User: The target is subunit IIA of a Lactobacillus PTS sugar transporter: MKIEEEYLRVKISKFSELKDCVINLTRKLEPSLSREEILADIKKRDEMGDGLVSTSILIIHVIDQKIKQDTIFYITLENKISYFSVSEKNDYQLAKVILLVINPKHNLTSANHLMNFIKNK
The starting binder is an antibody Fv: VH: EVQLVESGGGLVKPGGSLRLSCAASGFTIEYQTMSWVRQTPEKRLEWVATIKGFLGNKYFPDSVQGRFTISRDNAKNSLYLQMNSLRAEDTAVYYCARIVGRELTQVFDSWGQGTTVTVSS VL: DIVMTQTPLSLSVTPGQPASISCKSSQSLVNSRGLRYLNWYLQKPGQSPQLLIYLASKRFSGVPDRFSGSGSGTDFTLKISRVEAEDVGVYYCLQDLQRQETFGGGTKVEIK

The two are predicted to dock like this:
């Protein structure tokens, strides 16, 4: 199974709008997932530790067995938005979001652009 | 049902090494923030290691830094504590613990039964 | 490191009576958002620790409402309104404001 990688830019002003963006992207990819299922998947993953990978980059995971096509969305935010990191106990200004939409039963996939996106502004 | 089962404790001489294991069931240890906490013979609780989330960043107090390391084996759904250059003050019951998010904080929600390490000449 | 001091070291309580445990920290456990990073754990005889209270005052799932936490800054209190036989054990406070988490020395609660 090949992982798909997509780049996009979004104009949002707060974290609640980012959640809506994530839900919309995920539902376009996998229409069988409801809004409620996607939010539960995100909440379940956030309880394991938040996805803050730098002072301005957050990884959001949607992990669900219903997902047929594993996909990474590399999201650049036109405006920085505030995010409170539970693990770092502090507020950060997010500039980039990486959305992983993956089936936990699929084999390990190679993410060709993940590290480049984290390093580059 | 979440369960954590520690093993690998025993008697070891000062300067020796020991590897503790923690088998997890009822959840997937991959991406999970996990810790080791020890209880001394005086019944004091001390944090000794944490491995965080997706990137697997590792954290230790000064008392064990450079001597202990923490790792996960996702295929075996297990957490490990490698203890080197052991000292008498490392004598304790070692607990494996899961860290989960609750609201705007993280807590130790599940603990194993512990495994006893005795460092004695 | 943040030093956590618990008092008393032990309590002997008549069943049905209240109990109160104090935890003091060497520095404030309140962050810039007003969150109070103080948790309480109970270790019953022969068991591993279990969570009772997080964020100073919030009860964890399944914890009876006779347990309550309060306080802010450097001074925190755990109260048991009516002590029962199942409440015996050692109570620990924990600060997790800093990455180097530190526990109080423990308070042993016994039934008289």
């Amino acid at each position: 199974m090949k992982i798909e990688e997509e780049y996009l830019r979004v104009k949002i002003s707060k974290f609640s709008e980012l959640k809506d963006c994530v839900i919309n992207l995920t539902r376009k990819l996998e229409p069988s997932l409801s809004r409620e299922e996607i939010l539960a998947d995100i909440k379940k993953r956030d309880e394991m530790g938040d996805g803050l990978v730098s002072t301005s980059i957050l990884i959001i995971h949607v992990i669900d067995q219903k997902i047929k096509q594993d996909t990474i969305f590399y999201i650049t935010l036109e405006n920085k938005i505030s995010y409170f990191s539970v693990s770092e106990k502090n507020d950060y200004q997010l500039a980039k979001v990486i959305l992983l939409v993956i089936n936990p039963k699929h084999n390990l996939t190679s993410a060709n652009h993940l590290m480049n996106f984290i390093k580059n502004k | 049902e979440v369960q954590l089962v520690e093993s690998g404790g025993g008697l070891v001489k000062p300067g020796g090494s020991l590897r503790l294991s923690c088998a997890a069931s009822g959840f997937t240890i991959e991406y999970q923030t996990m810790s080791w906490v020890r209880q001394t013979p005086e019944k004091r609780l001390e944090w000794v290691a944490t491995i965080k989330g997706f990137l697997g960043n590792k954290y230790f107090p000064d008392s064990v830094q450079g001597r202990f390391t923490i790792s996960r084996d996702n295929a075996k759904n297990s957490l490990y504590l490698q203890m080197n250059s052991l000292r008498a003050e490392d004598t304790a019951v070692y607990y494996c613990a899961r860290i989960v998010g609750r609201e705007l904080t993280q807590v130790f929600d599940s603990w194993g039964q512990g495994t006893t390490v005795t460092v004695s000449s | 490191d943040i030093v956590m001091t618990q008092t008393p070291l032990s309590l002997s309580v008549t069943p049905g009576q209240p109990a109160s445990i104090s935890c003091k920290s060497s520095q404030s456990l309140v962050n810039s958002r007003g969150l109070r990073y103080l948790n309480w754990y109970l270790q019953k005889p022969g068991q591993s620790p279990q969570l009772l209270i997080y964020l100073a005052s919030k009860r964890f799932s399944g914890v009876p409402d006779r347990f309550s936490g309060s306080g802010s800054g450097t001074d925190f209190t755990l109260k048991i309104s009516r002590v029962e036989a199942e409440d015996v054990g050692v109570y620990y406070c924990l600060q997790d404001l800093q990455r180097q988490e530190t526990f109080g020395g423990g308070t042993k609660v016994e039934i008289k």
Where do they meet?

Advisor: The site spans a helix carrying R45, E47 and M48, strands bearing I59, H61 and L100, and a stretch from F84 to D91. Target residues have no prefix; H: and L: mark the antibody's heavy and light chains, each numbered sequentially. All structures here are modeled, so every binding effect is a prediction rather than a measurement.

User: Any binding penalty from L:K58->N?

Advisor: None is predicted, and no bonus either. Neither lysine nor asparagine at this CDR-L2 position keeps steady contact with the target. The starting design remains the running best.

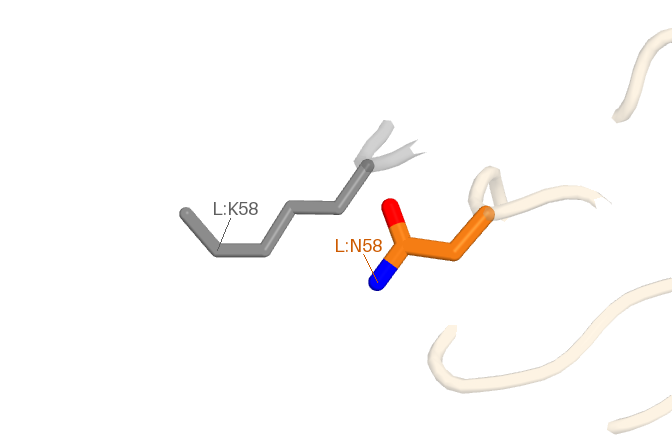
L:K58->N has no target residue near enough to draw; close-ups show old side chains in gray, new ones in orange and target residues in blue. Only one of the repeated predictions is pictured each time, with dashes for its possible hydrogen bonds; the text goes by what most predictions agree on, which may be fewer bonds.

User: Is L:R33->Q neutral as far as binding goes?

Advisor: No, it is predicted to be highly detrimental and is dropped. This CDR-L1 arginine lies against F84 and forms a salt bridge with D91. Glutamine lacks the charge for that bridge, a plausible cause, though its own placement is uncertain.

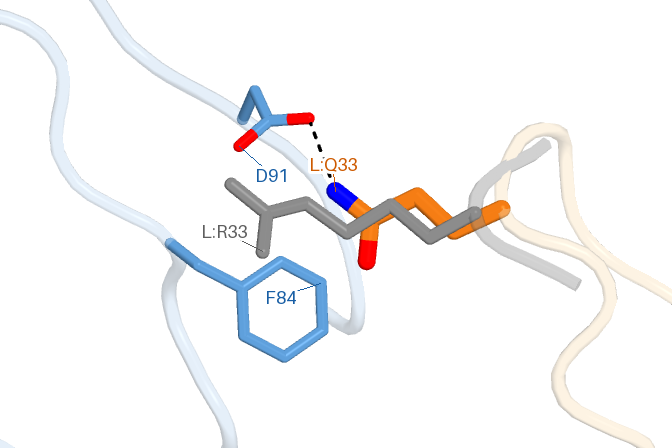
L:R33->Q is shown with target F84 and D91.

User: How does H:Q32->W fare against the running best?

Advisor: It fares better in the predictions and becomes the running best. Glutamine in CDR-H1 touches M48, while tryptophan's broad ring covers E47 too, which probably helps. Elsewhere, H:Y31 reaches I102, H:L55 reaches I59 and H:V100 meets E47, although H:K52 loses its salt bridge with E88.

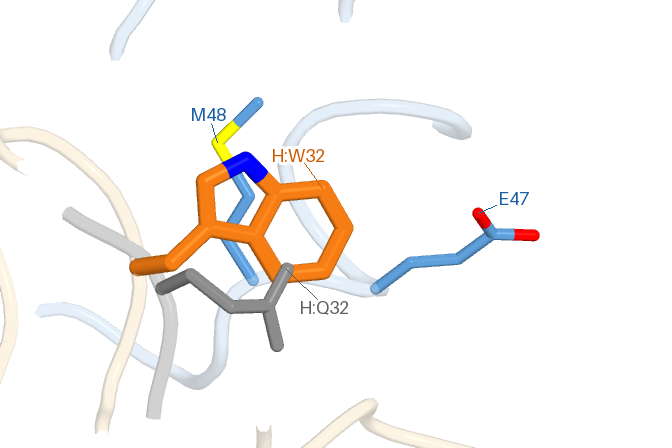
H:Q32->W is shown with target E47 and M48.

User: What verdict would you give H:L104->N?

Advisor: Neutral; predicted binding is flat, so leucine stays. Both side chains rest against F84 from CDR-H3, suggesting that this contact tolerates a polar residue. The bridge between H:K52 and E88 returns without a net benefit.

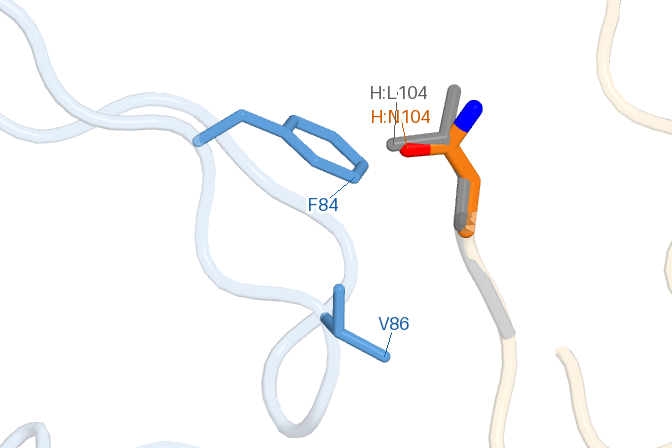
H:L104->N is shown with target F84 and V86.

User: What does H:V100->K do to binding?

Advisor: It strengthens predicted binding and joins H:W32 in the running best. Like valine, this CDR-H3 lysine leans on E47, while H:Y31 loses touch with I102. A positive charge may suit the acidic neighbor, but no salt bridge appears, so the contacts leave the gain unexplained.

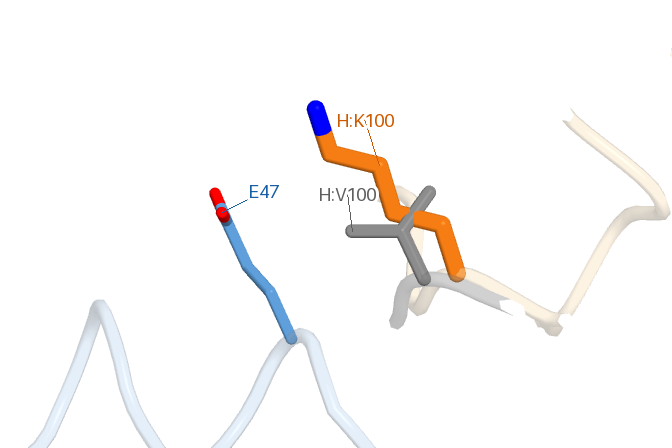
H:V100->K is shown with target E47.

User: Describe how the H:L104->Y design binds compared with the running best.

Advisor: It is expected to bind about equally, and the swap is not kept. Tyrosine takes over leucine's contact with F84, and H:W32 settles against E47, a contact that varies between models. An aromatic ring apparently adds little here.

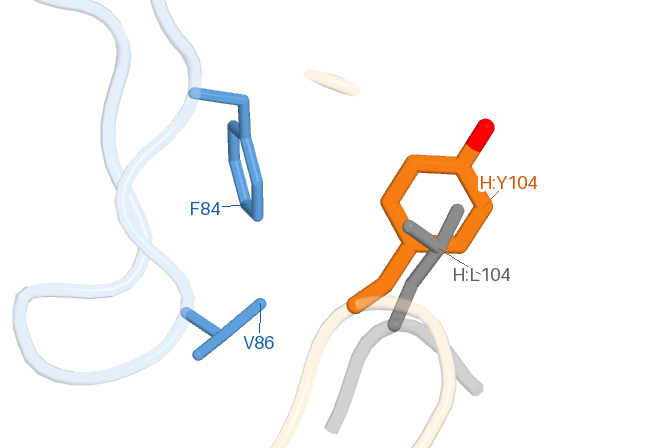
H:L104->Y is shown with target F84 and V86.

User: Any binding penalty from H:L55->H?

Advisor: Yes, a penalty is predicted, so leucine stays. From CDR-H2 it nestles against V53 and I59, whereas histidine holds no lasting contact. The more polar ring seems a poor match for this hydrophobic patch.

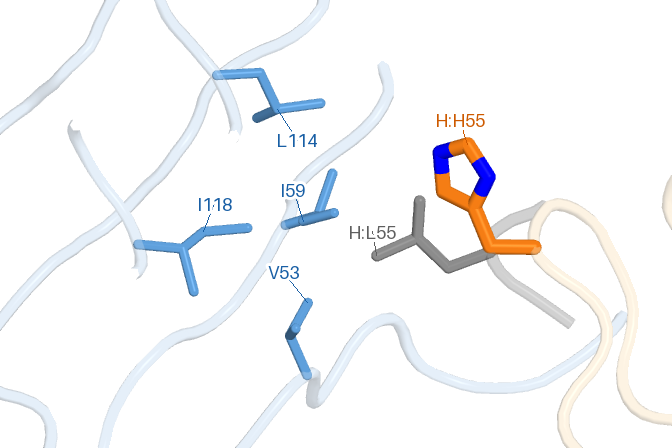
H:L55->H is shown with target V53, I59, L114 and I118.

User: Is H:Q106->R a neutral change?

Advisor: No, it is computed to be detrimental and is set aside. Both residues lie against V86 and S87 from CDR-H3. H:Y31 picks up I102 and H:W32 touches E47, but H:K52 loses a hydrogen bond to S87. The longer, charged side chain may disturb that polar arrangement.

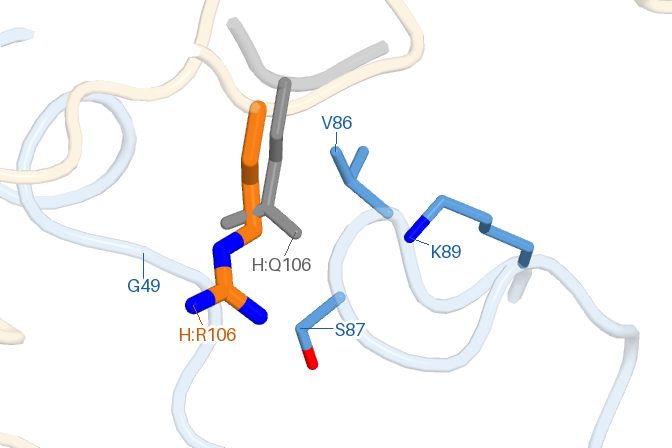
H:Q106->R is shown with target G49, V86, S87 and K89.

User: How does L:R33->F fare?

Advisor: It fares far worse in the predictions, so arginine stays. Phenylalanine touches F84 and D91 but cannot form the salt bridge. L:L35 also loses F84, while L:D96 gains a salt bridge with K89. Taken with the glutamine design, this suggests that the positive charge beside D91 matters and that packing cannot replace it.

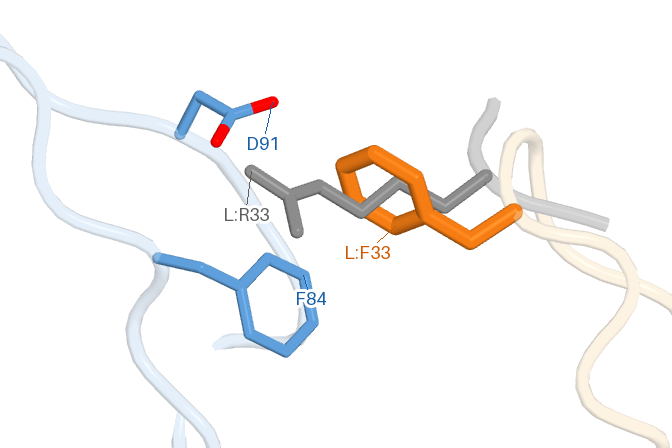
L:R33->F is shown with target F84 and D91.

User: What is your verdict on H:L55->F?

Advisor: Unfavorable; predicted binding goes down, and leucine is retained. Phenylalanine keeps I59 and reaches L114 and I118 but gives up V53. Its neighbor H:F54 loses I59, while H:Y31 gains M48. As with histidine, a ring may fit this patch less well than a branched aliphatic side chain.

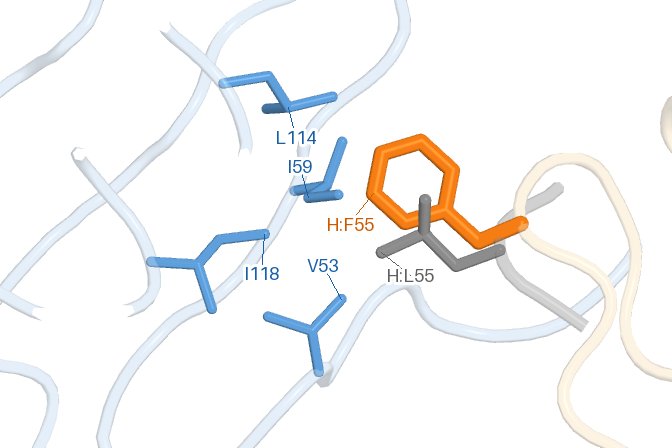
H:L55->F is shown with target V53, I59, L114 and I118.

User: What does H:G101->A do to binding?

Advisor: It strengthens modeled binding and enters the running best alongside H:W32 and H:K100. This CDR-H3 position keeps its backbone-to-backbone hydrogen bond with E47 and now also presses against that residue, as does H:W32. The added methyl probably improves the fit and may make the loop less flexible.

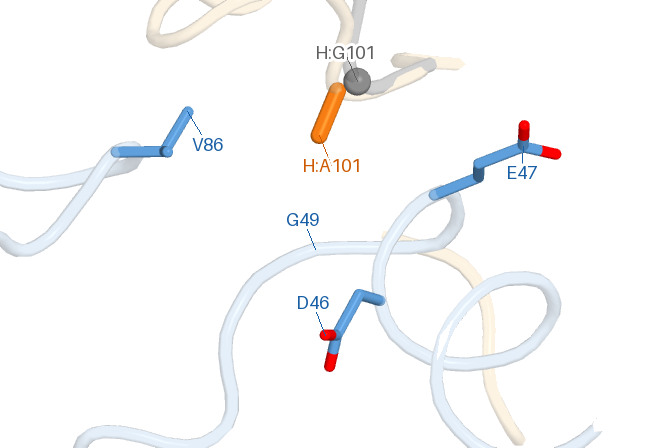
H:G101->A is shown with target D46, E47, G49 and V86.

User: Describe how the H:Q106->Y design binds compared with the running best.

Advisor: It is predicted to bind more weakly, so glutamine stays. Tyrosine retains V86 and S87, adds G49 and hydrogen-bonds to the D50 backbone. However, H:W32 loses E47, and the bond from H:K52 to S87 disappears, as it does with arginine. Extra bulk here may cost the neighbors more than it contributes.

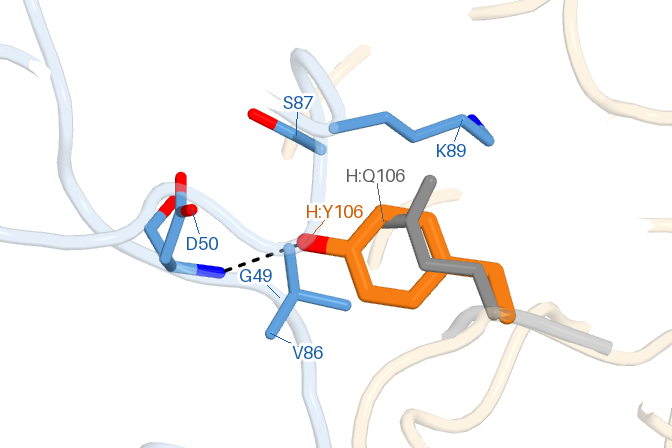
H:Q106->Y is shown with target G49, D50, V86, S87 and K89.

User: Any binding penalty from H:F54->D?

Advisor: None is predicted, nor any bonus, so phenylalanine remains. Its ring in CDR-H2 contacts I59, H61, L100 and L114. Aspartate keeps I59, hydrogen-bonds to H61 and forms a salt bridge with R45. These polar interactions appear to offset the lost hydrophobic packing.

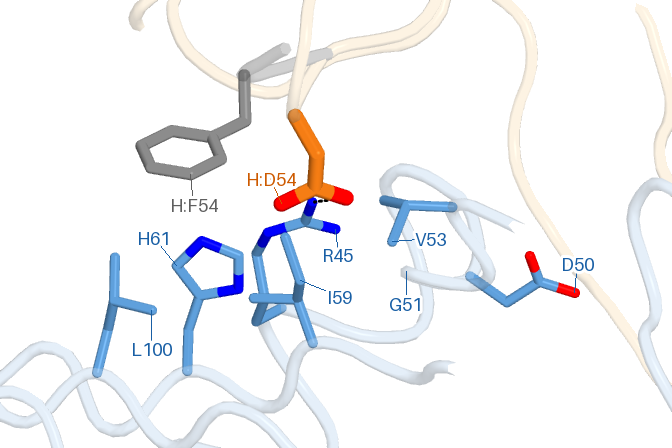
H:F54->D is shown with target residues including R45, I59, H61 and L100.

User: Is H:E103->G neutral for binding?

Advisor: Yes, it is predicted to be neutral and is not carried forward. This CDR-H3 glutamate has no stable target partner, and glycine only grazes V86, so little is lost or gained.

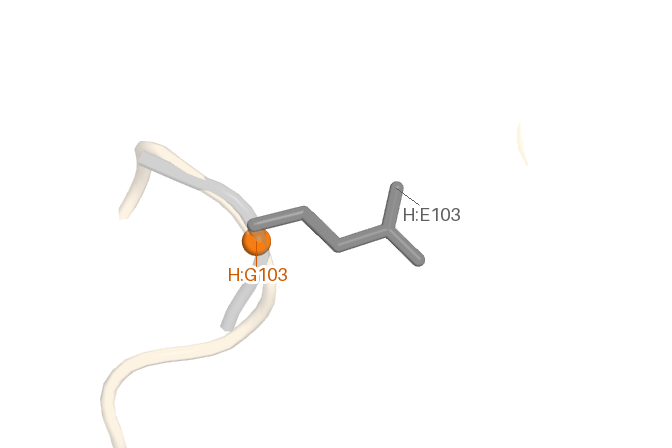
H:E103->G is shown with no target residue close enough to draw.

User: Which design is best overall?

Advisor: The one carrying H:Q32->W + H:V100->K + H:G101->A, which is predicted to bind far better than the start.

Its sequence is: VH: EVQLVESGGGLVKPGGSLRLSCAASGFTIEYWTMSWVRQTPEKRLEWVATIKGFLGNKYFPDSVQGRFTISRDNAKNSLYLQMNSLRAEDTAVYYCARIKARELTQVFDSWGQGTTVTVSS VL: DIVMTQTPLSLSVTPGQPASISCKSSQSLVNSRGLRYLNWYLQKPGQSPQLLIYLASKRFSGVPDRFSGSGSGTDFTLKISRVEAEDVGVYYCLQDLQRQETFGGGTKVEIK

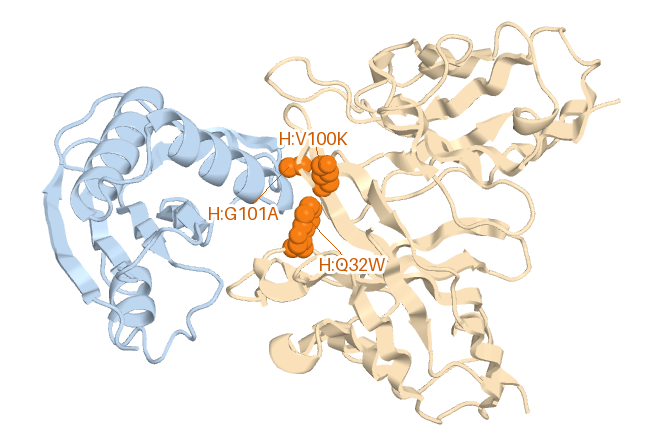
The whole complex shows the target in pale blue and the binder in pale orange, with the changed side chains as orange spheres.

User: What does this target want from a binder?

Advisor: The predictions favor close packing around E47 and M48, with a broad aromatic at H:32, lysine at H:100 and alanine at H:101. They strongly favor arginine at L:33, facing F84 and D91, and prefer leucine at H:55 against V53 and I59, and glutamine at H:106 beside V86 and S87.

Other modeled contacts, untested by swaps, include H:Y31 against R45 and I63, H:T33 bonding to the M48 backbone, L:Y37 and L:D96 at K89, and salt bridges from H:K52 to D50 and L:R99 to E88.

There is latitude at H:104, which accepts leucine, asparagine or tyrosine, and at H:54, where phenylalanine and aspartate serve about equally. The predictions argue against removing the charge at L:33, putting a ring at H:55 or enlarging H:106, even when the new side chain makes additional contacts.